# Mutations in a minibinder against an Enterobacteriaceae response regulator

The target is a response regulator transcription factor from Enterobacteriaceae.

Target sequence: MGFYLITDDSYFAAGLSELYREQGKVLVNIAPEIADVRAMSENIGSSDVVFLAVDNNAKAVPIILELRRCRARIVQVFEHVNKKLRHFGVGYLVKGCDPADFLHWERRGKARRIFIPARSVYFLCGMLDGTEIVELANEHHVQPRAVYGNIHYVMRKFGLKPGGAWSLLLLYRLVLVSETGMLLNDYRLRAA

Starting binder sequence: DEMRELLEAILQIHKHDGTPRSKRLAAALEAYLKGGEEAVPKELAKGLEEMLKMLQDYMDFANQ

This is the structural model for those sequences.
Amino acid sequence: MGFYLITDDSYFAAGLSELYREQGKVLVNIAPEIADVRAMSENIGSSDVVFLAVDNNAKAVPIILELRRCRARIVQVFEHVNKKLRHFGVGYLVKGCDPADFLHWERRGKARRIFIPARSVYFLCGMLDGTEIVELANEHHVQPRAVYGNIHYVMRKFGLKPGGAWSLLLLYRLVLVSETGMLLNDYRLRAA
Amino acid sequence: DEMRELLEAILQIHKHDGTPRSKRLAAALEAYLKGGEEAVPKELAKGLEEMLKMLQDYMDFANQ
Repeated sequence: MGFYLITDDSYFAAGLSELYREQGKVLVNIAPEIADVRAMSENIGSSDVVFLAVDNNAKAVPIILELRRCRARIVQVFEHVNKKLRHFGVGYLVKGCDPADFLHWERRGKARRIFIPARSVYFLCGMLDGTEIVELANEHHVQPRAVYGNIHYVMRKFGLKPGGAWSLLLLYRLVLVSETGMLLNDYRLRAA
Repeated sequence: DEMRELLEAILQIHKHDGTPRSKRLAAALEAYLKGGEEAVPKELAKGLEEMLKMLQDYMDFANQ
């Protein structure tokens, strides 16, 4: 089991690396660039853990998409999150949490099963992939407005601002590493 | 702003996907982010316009 960190936060990197070294473990740092992640991905397998601490969503998303190919456990690390999101135990860590949480990441970062309904994953991914709303609705035998309503409901459930572009990206990042999101990606690749 | 960040993320999604459709959307979106609607090649504009309308429709729905 290998431990990797992808971040642009040098202070966080130093702190987490020292924490792991004190436990007799090596934390491998990777630059938060897609080319560097891709180069290292051949060494990263399904038994490995990757901490991703990248706040910029446009930078983080392609990194996540690349890491999904390795089937590694991805633990997202955020600067801060809202109260409702913490309450529902969505699979992430916060930089300000107890350092012990980074050693017991199974309980907080990835280990909690994040149940996001497959329909919600499908609608969100389809909307961001540019699939027409009519196509998404027809596949699930609903009206097009119900696609938006479903996404809006999930956003509110997690305490995200429903009409916020940043909130939409945050939900997408959480969905991409969820169990359902990983299964949906495999199905898409087979159909190609 | 938030919208620009969303569009930049969507650009990266389509660049990563690499299908012919995703390449066309990525090209349109990249041109749009650099130079606005006027910079978008005419043959690529429809797909981008549909995507932007869909995102706007969702946000209008969510803010009512």

Every structure and binding outcome described here is a computed prediction, not a measurement.

1. In the Y58H/F61R mutant, the predicted interaction with the target is weakened. Both positions lie on binder helix 3. Y58 nestles among target M127, Y148, I151, P162 and L168, hydrogen bonding to the P162 backbone; histidine gives up P162 and bonds to target H152. F61 covers target R145, Y148, G149 and H152, whereas arginine reaches only Y148. A smaller ring at 58 or a positive charge near target R145 could be responsible. The starting design remains the incumbent.

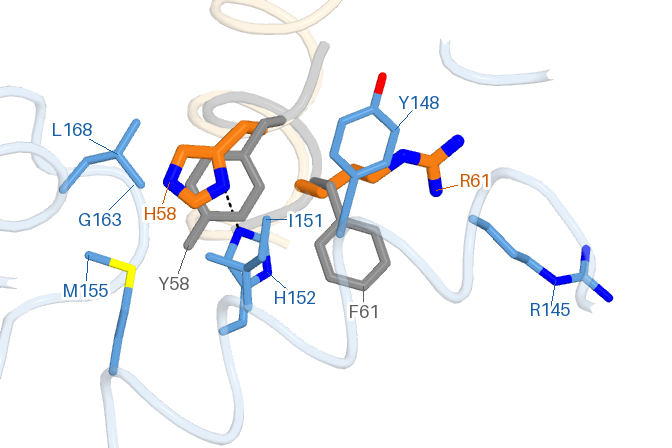
Y58H and F61R near target R145, Y148 and H152, with old side chains gray, new ones orange and target residues blue. The close-ups each come from a single predicted structure, whose polar contacts are dashed; the text goes by what most predictions agree on, which may be fewer bonds.

2. For E8H with A62V, predicted binding stays put. On binder helix 1, E8 only grazes target A58, and histidine finds no lasting partner. On helix 3, valine keeps the alanine's contact with target P162 and adds H152, without evident benefit. Neither mutation is kept.

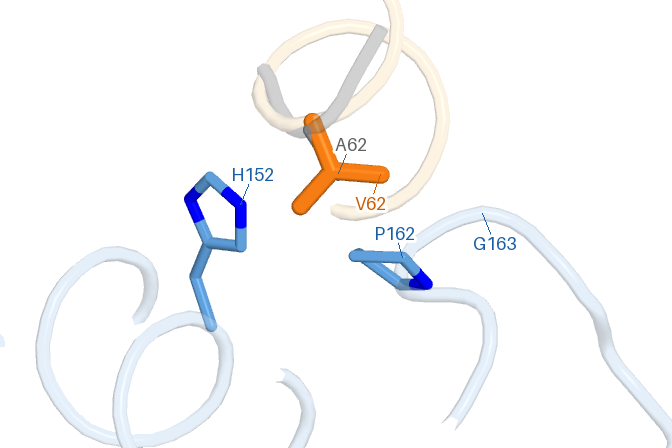
A62V beside target H152, P162 and G163.

3. With E5D and E50I in place, the target is predicted to be engaged better than by the incumbent. The shorter aspartate on binder helix 1 actually loses the glutamate's hydrogen bonds to target N57 and its contacts with W166 and L169. On helix 3, however, E50 sits close to the like charge of target E132, and isoleucine rests against that residue without repulsion. Relief of this repulsion is the likelier explanation, though the mutations come together. Both are carried forward.

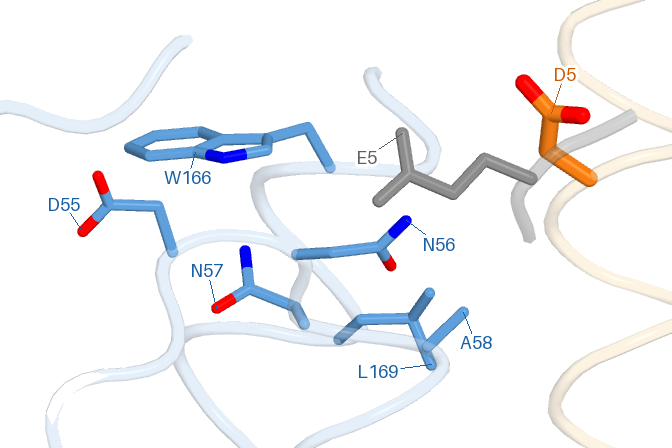
E5D near target N57, A58, W166 and L169.

4. As far as predicted binding goes, F61E with A62V is neutral. Glutamate retains only target Y148 from the patch covered by the phenylalanine, while valine touches target G163 as well as P162. The ring at binder position 61 is thus dispensable in this pairing, perhaps because a negative charge suits the neighborhood of target R145, although no salt bridge appears. The incumbent stands.

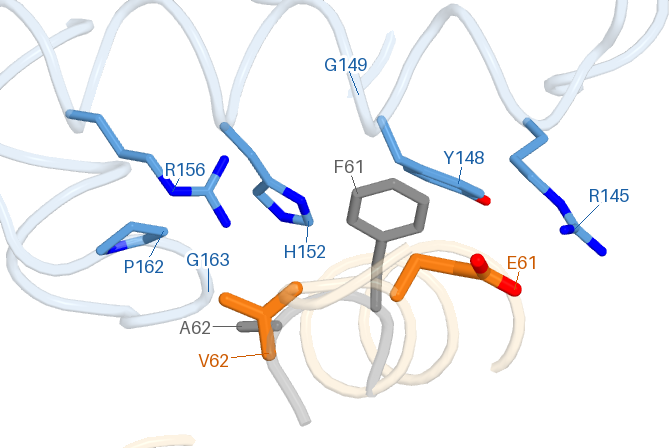
F61E and A62V with target R145, Y148, H152 and P162.

5. The binder is next modified by E2L and L6R, both on helix 1, and its predicted affinity falls. Leucine at 2 loses a hydrogen bond to the backbone of target A165. Arginine at 6 makes one there, but replaces a leucine lying against target A165, L168 and L169, and no longer touches L168. A long, charged side chain probably suits this nonpolar surface poorly. The pair is dropped.

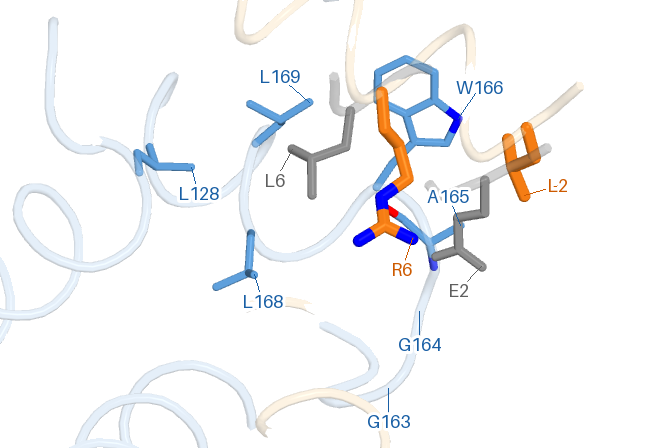
L6R and E2L near target A165, W166, L168 and L169.

6. Following A62L, the target is expected to be bound far worse than by the incumbent. Leucine extends the alanine's contact with target P162 to H152 and G163, while binder Y58 loses touch with H152. Since valine is tolerated here in paired mutants, the likely limit is space: the longer leucine may crowd the target's P162 loop and disturb Y58. Alanine stays.

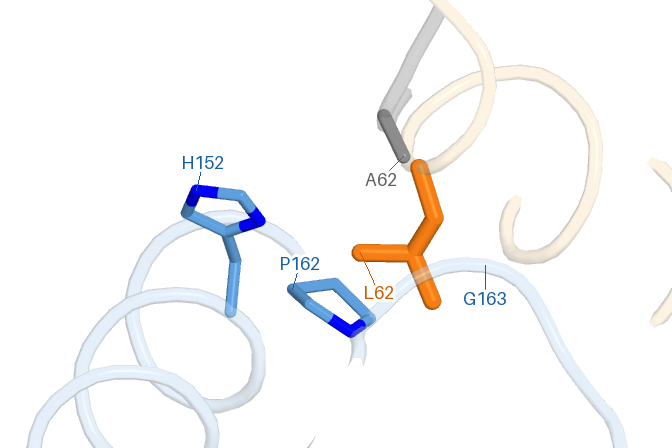
A62L beside target H152, P162 and G163.

7. In the L6A/D17E mutant, the modelled interaction is strengthened. Both changes are on binder helix 1. Alanine keeps target A165 and L169 but releases L168, and binder M3, A9 and I10 gain contacts with target A165, N57 and L169, respectively. A smaller side chain may let the helix settle differently. Position 17 shifts from brushing target R69 to brushing R188 and L189. The credit cannot be divided, and the double mutant becomes the incumbent.

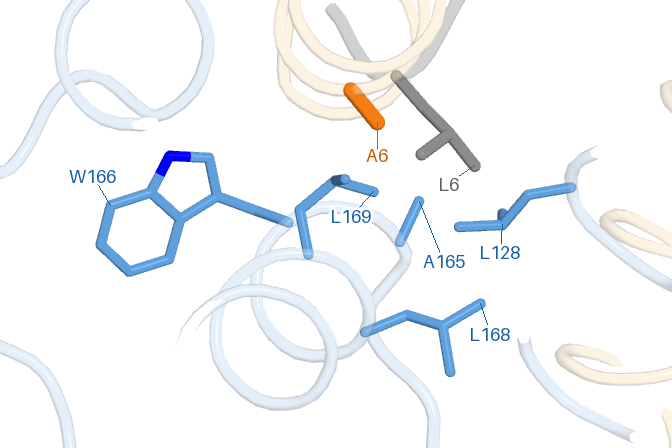
L6A facing target A165, L168 and L169.

8. For H14L with Y58L, predicted binding goes down sharply. Leucine at 14, on binder helix 1, stays beside target D129 but cannot make the histidine's hydrogen bond to the L128 backbone. Leucine at 58 loses target M127 and P162, including the tyrosine's hydrogen bond to the latter. Each mutation removes a polar anchor, and either loss could matter. Both are discarded.

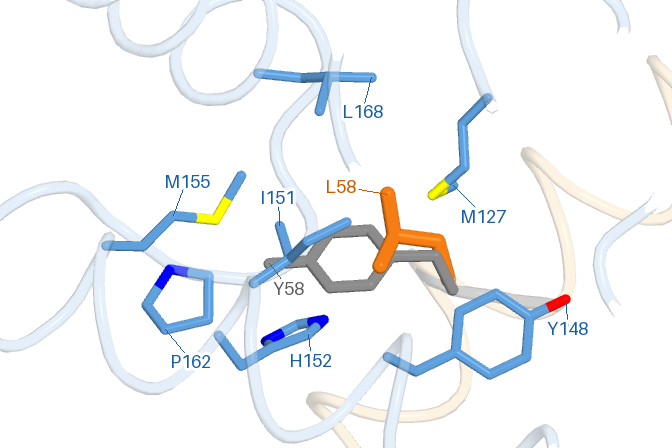
Y58L among target M127, Y148, I151, H152 and P162.

9. With A9K in place, the target is predicted to be engaged far worse than by the incumbent. A9, on binder helix 1, fits against target N57, A58 and L169. Lysine keeps A58 and L169, but binder E2 loses target W166, and binder M3 and A6 lose target A165. The site appears too tight and nonpolar for lysine, which may lever the start of the helix away. Alanine is retained.

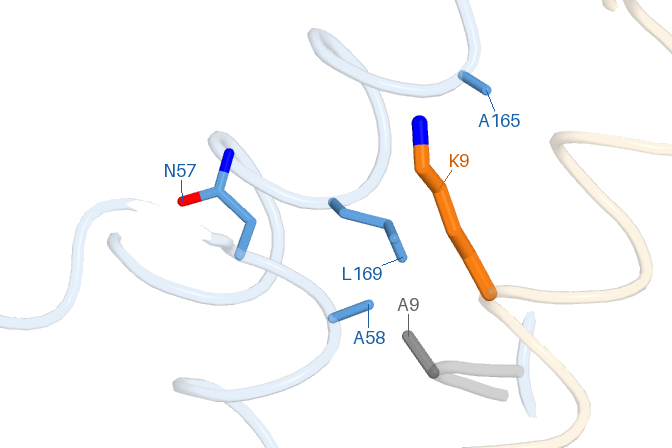
A9K near target N57, A58, A165 and L169.

10. For predicted binding, D57N with F61Y is detrimental. On binder helix 3, asparagine touches target Y148 just as aspartate does, and tyrosine covers the same target residues as phenylalanine. Farther away, helix 1 loses some contacts and gains others. The local contacts do not explain the decline, and the incumbent is unchanged.

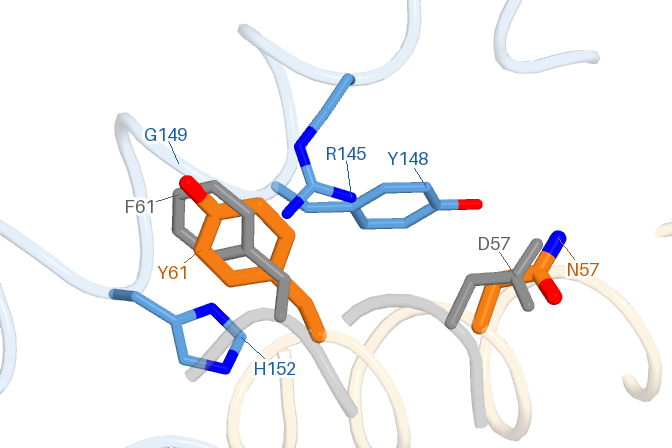
F61Y and D57N beside target R145, Y148, G149 and H152.

11. Through M54K, on binder helix 3, predicted affinity rises. Methionine lies against target M127, T131 and I133. Lysine preserves the M127 and I133 contacts, while adding hydrogen bonds to the backbone of target G126, D129 and T131 and a salt bridge with D129. Its hydrocarbon stem can stand in for methionine, and its charged tip suits the backbone oxygens and acidic side chain, which probably explains the gain. This mutant becomes the incumbent.

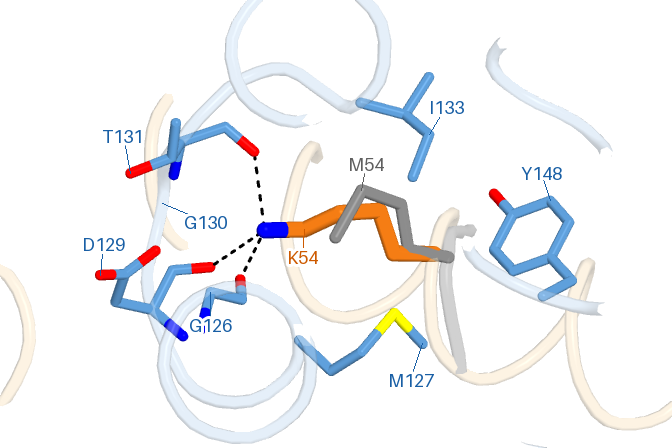
M54K near target G126, M127, D129, T131 and I133.

12. Following D5E and E37A, the target is expected to be bound about as well as by the incumbent. Either acid at binder position 5 touches target W166, and position 37, in a binder loop, has no persistent target contact before or after. That glutamate returns to position 5 without apparent cost supports E50I as the source of the gain in mutant 3. Neither change is adopted.

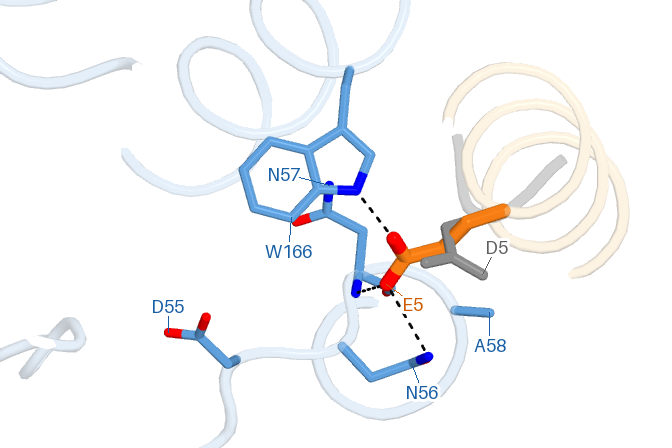
D5E near target N57, A58 and W166.

13. In the M51E/D57E mutant, the predicted interaction is greatly weakened. M51, on binder helix 3, lies against target L128 and D129. Glutamate keeps L128 and hydrogen bonds to the target G130 backbone, while E57 adds a hydrogen bond to target Y148. Elsewhere, binder H16 loses target R69, and binder E17 loses a salt bridge it has by now formed with target R188. A negative charge near target L128 and D129 may cost more than the new bonds repay. The pair is rejected.

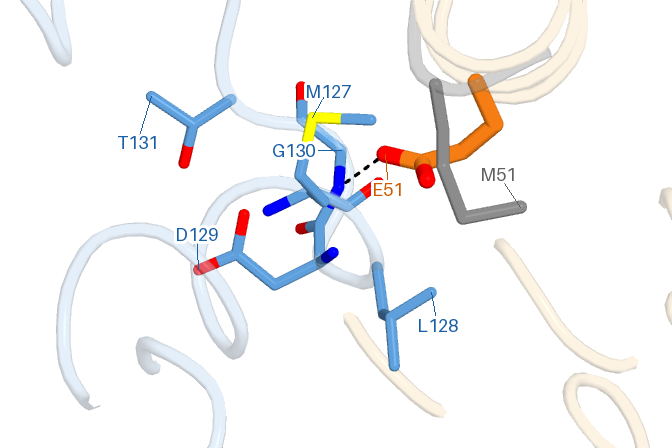
M51E beside target M127, L128, D129 and G130.

14. For K54M with Y58F, predicted binding drops steeply. Methionine still touches target M127 and I133 but forfeits the lysine's hydrogen bonds and salt bridge. Phenylalanine keeps the tyrosine's neighbors and adds target M155. Given mutant 11, losing lysine probably accounts for at least part of the drop; the effect of the missing hydroxyl is unresolved. The incumbent keeps K54 and Y58.

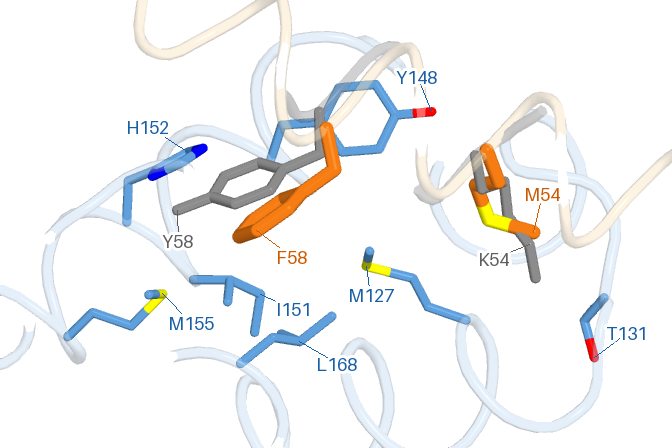
Y58F and K54M with target M127, T131, Y148 and M155.

15. With I10K and I13M on binder helix 1, the target is predicted to be engaged far worse than by the incumbent. Lysine keeps the isoleucine's contact with target L128, bonds to its backbone and reaches D129. Methionine adds target L65 to V61 and Y172. Yet binder M3 and A6 lose target A165, as they do with A9K. The longer side chains may displace the helix, or the charge may be poorly accommodated. Both isoleucines stay.

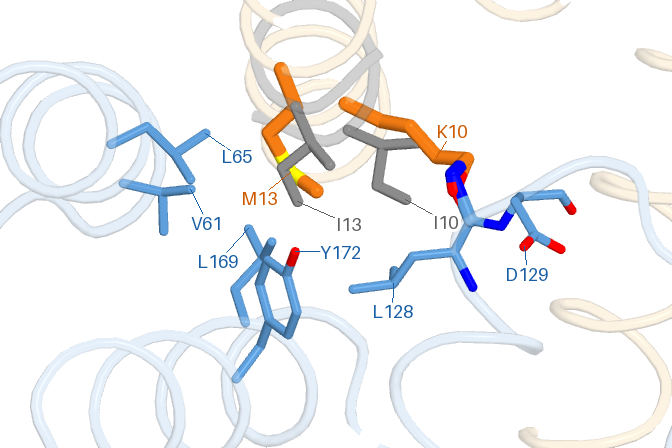
I13M and I10K near target V61, L65, L128 and Y172.

16. As for M59K with Q64R, the predicted effect on binding is neutral. Lysine on binder helix 3 loosens the methionine's contact with target G163. At the binder's C terminus, arginine replaces a hydrogen bond to target R145 with a nearby like charge. Both changes look unfavorable, so these positions probably contribute little. Neither is carried forward.

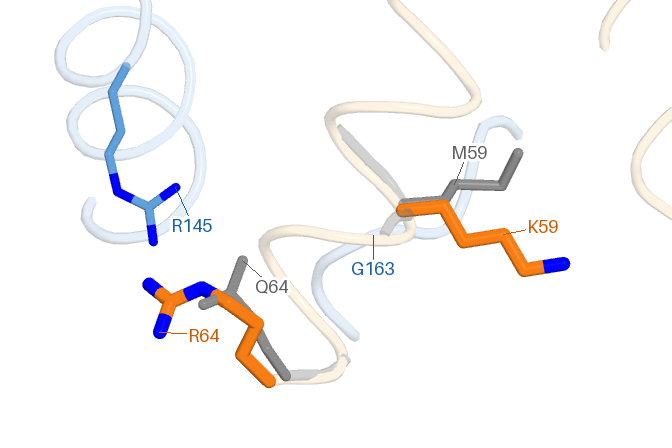
M59K and Q64R with target G163 and R145.

17. When the binder is modified by M51E and F61L, its predicted affinity falls a long way. Glutamate leaves target L128 and D129 and only skims M127 and G130. Leucine holds target R145 and Y148 but loses G149 and H152. M51E is shared with mutant 13, which makes it the stronger suspect, although it is never tested alone. The incumbent stands.

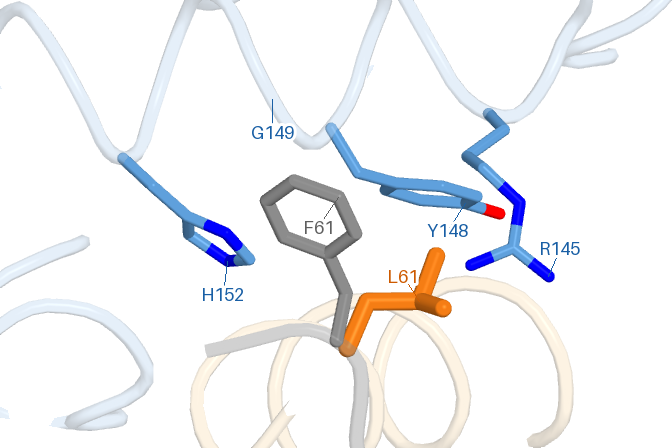
F61L beside target R145, Y148, G149 and H152.

18. Following T19S, the target is expected to be bound about as well as by the incumbent. Neither threonine nor serine makes lasting contact with the target from this binder loop, so removing a methyl group plausibly matters little. Threonine stays.

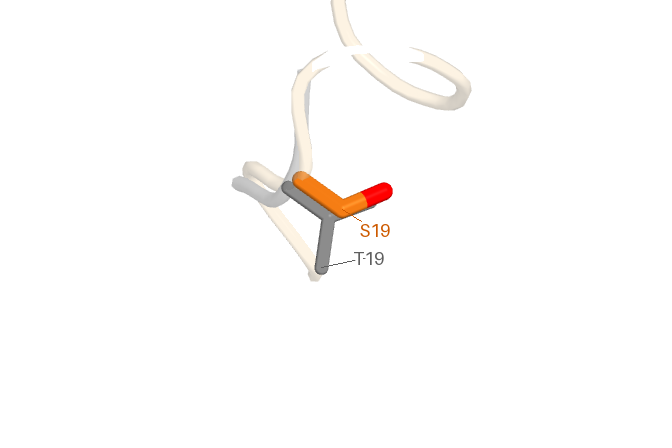
T19S, with no target residue close enough to be drawn.

The best design overall is mutant 11, which carries E5D, L6A, D17E, E50I and M54K. It is predicted to bind far better than the starting design, and its interface is modelled with confidence.

Final binder sequence: DEMRDALEAILQIHKHEGTPRSKRLAAALEAYLKGGEEAVPKELAKGLEIMLKKLQDYMDFANQ

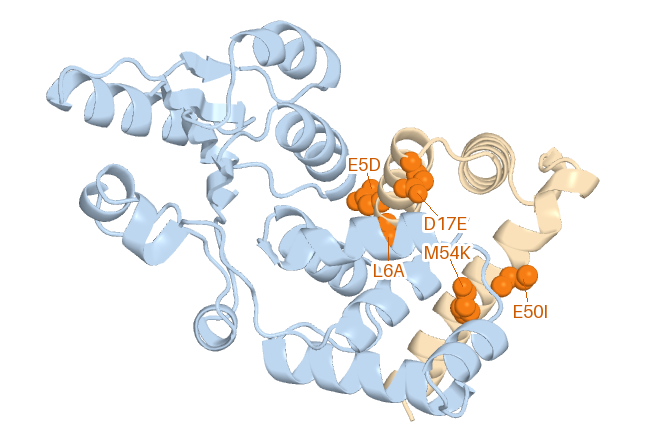
The final complex, with the target pale blue, the binder pale orange and the side chains that differ from the start as orange spheres.

The predictions favor a binder that meets this target with helices 1 and 3. On helix 3, the clearest preference is lysine at 54, bonding to the target's backbone around D129 and pairing with its charge. Around it, they favor an uncharged residue at 50 beside target E132, methionine at 51 against target L128, and tyrosine at 58 among target M127, Y148, I151 and L168, though these preferences rest on paired mutations. Phenylalanine at 61 covers target R145 to H152, but glutamate is tolerated there alongside valine at 62. Position 62 should stay small next to target P162.

On helix 1, the predictions favor small side chains at 6 and 9, facing target A165, A58 and L169, and isoleucines at 10 and 13 against target L128, V61 and Y172. Binder H14, H16 and E17 add polar links to the target's L128 backbone, R69 and R188, though none is tested alone. The changes most clearly to avoid are lysine at 9 and leucine at 62, followed by long positive side chains at 6 or 10 and acids at 50 or 51. Added contacts alone are a poor guide: the predictions favor side chains whose size and charge fit the site.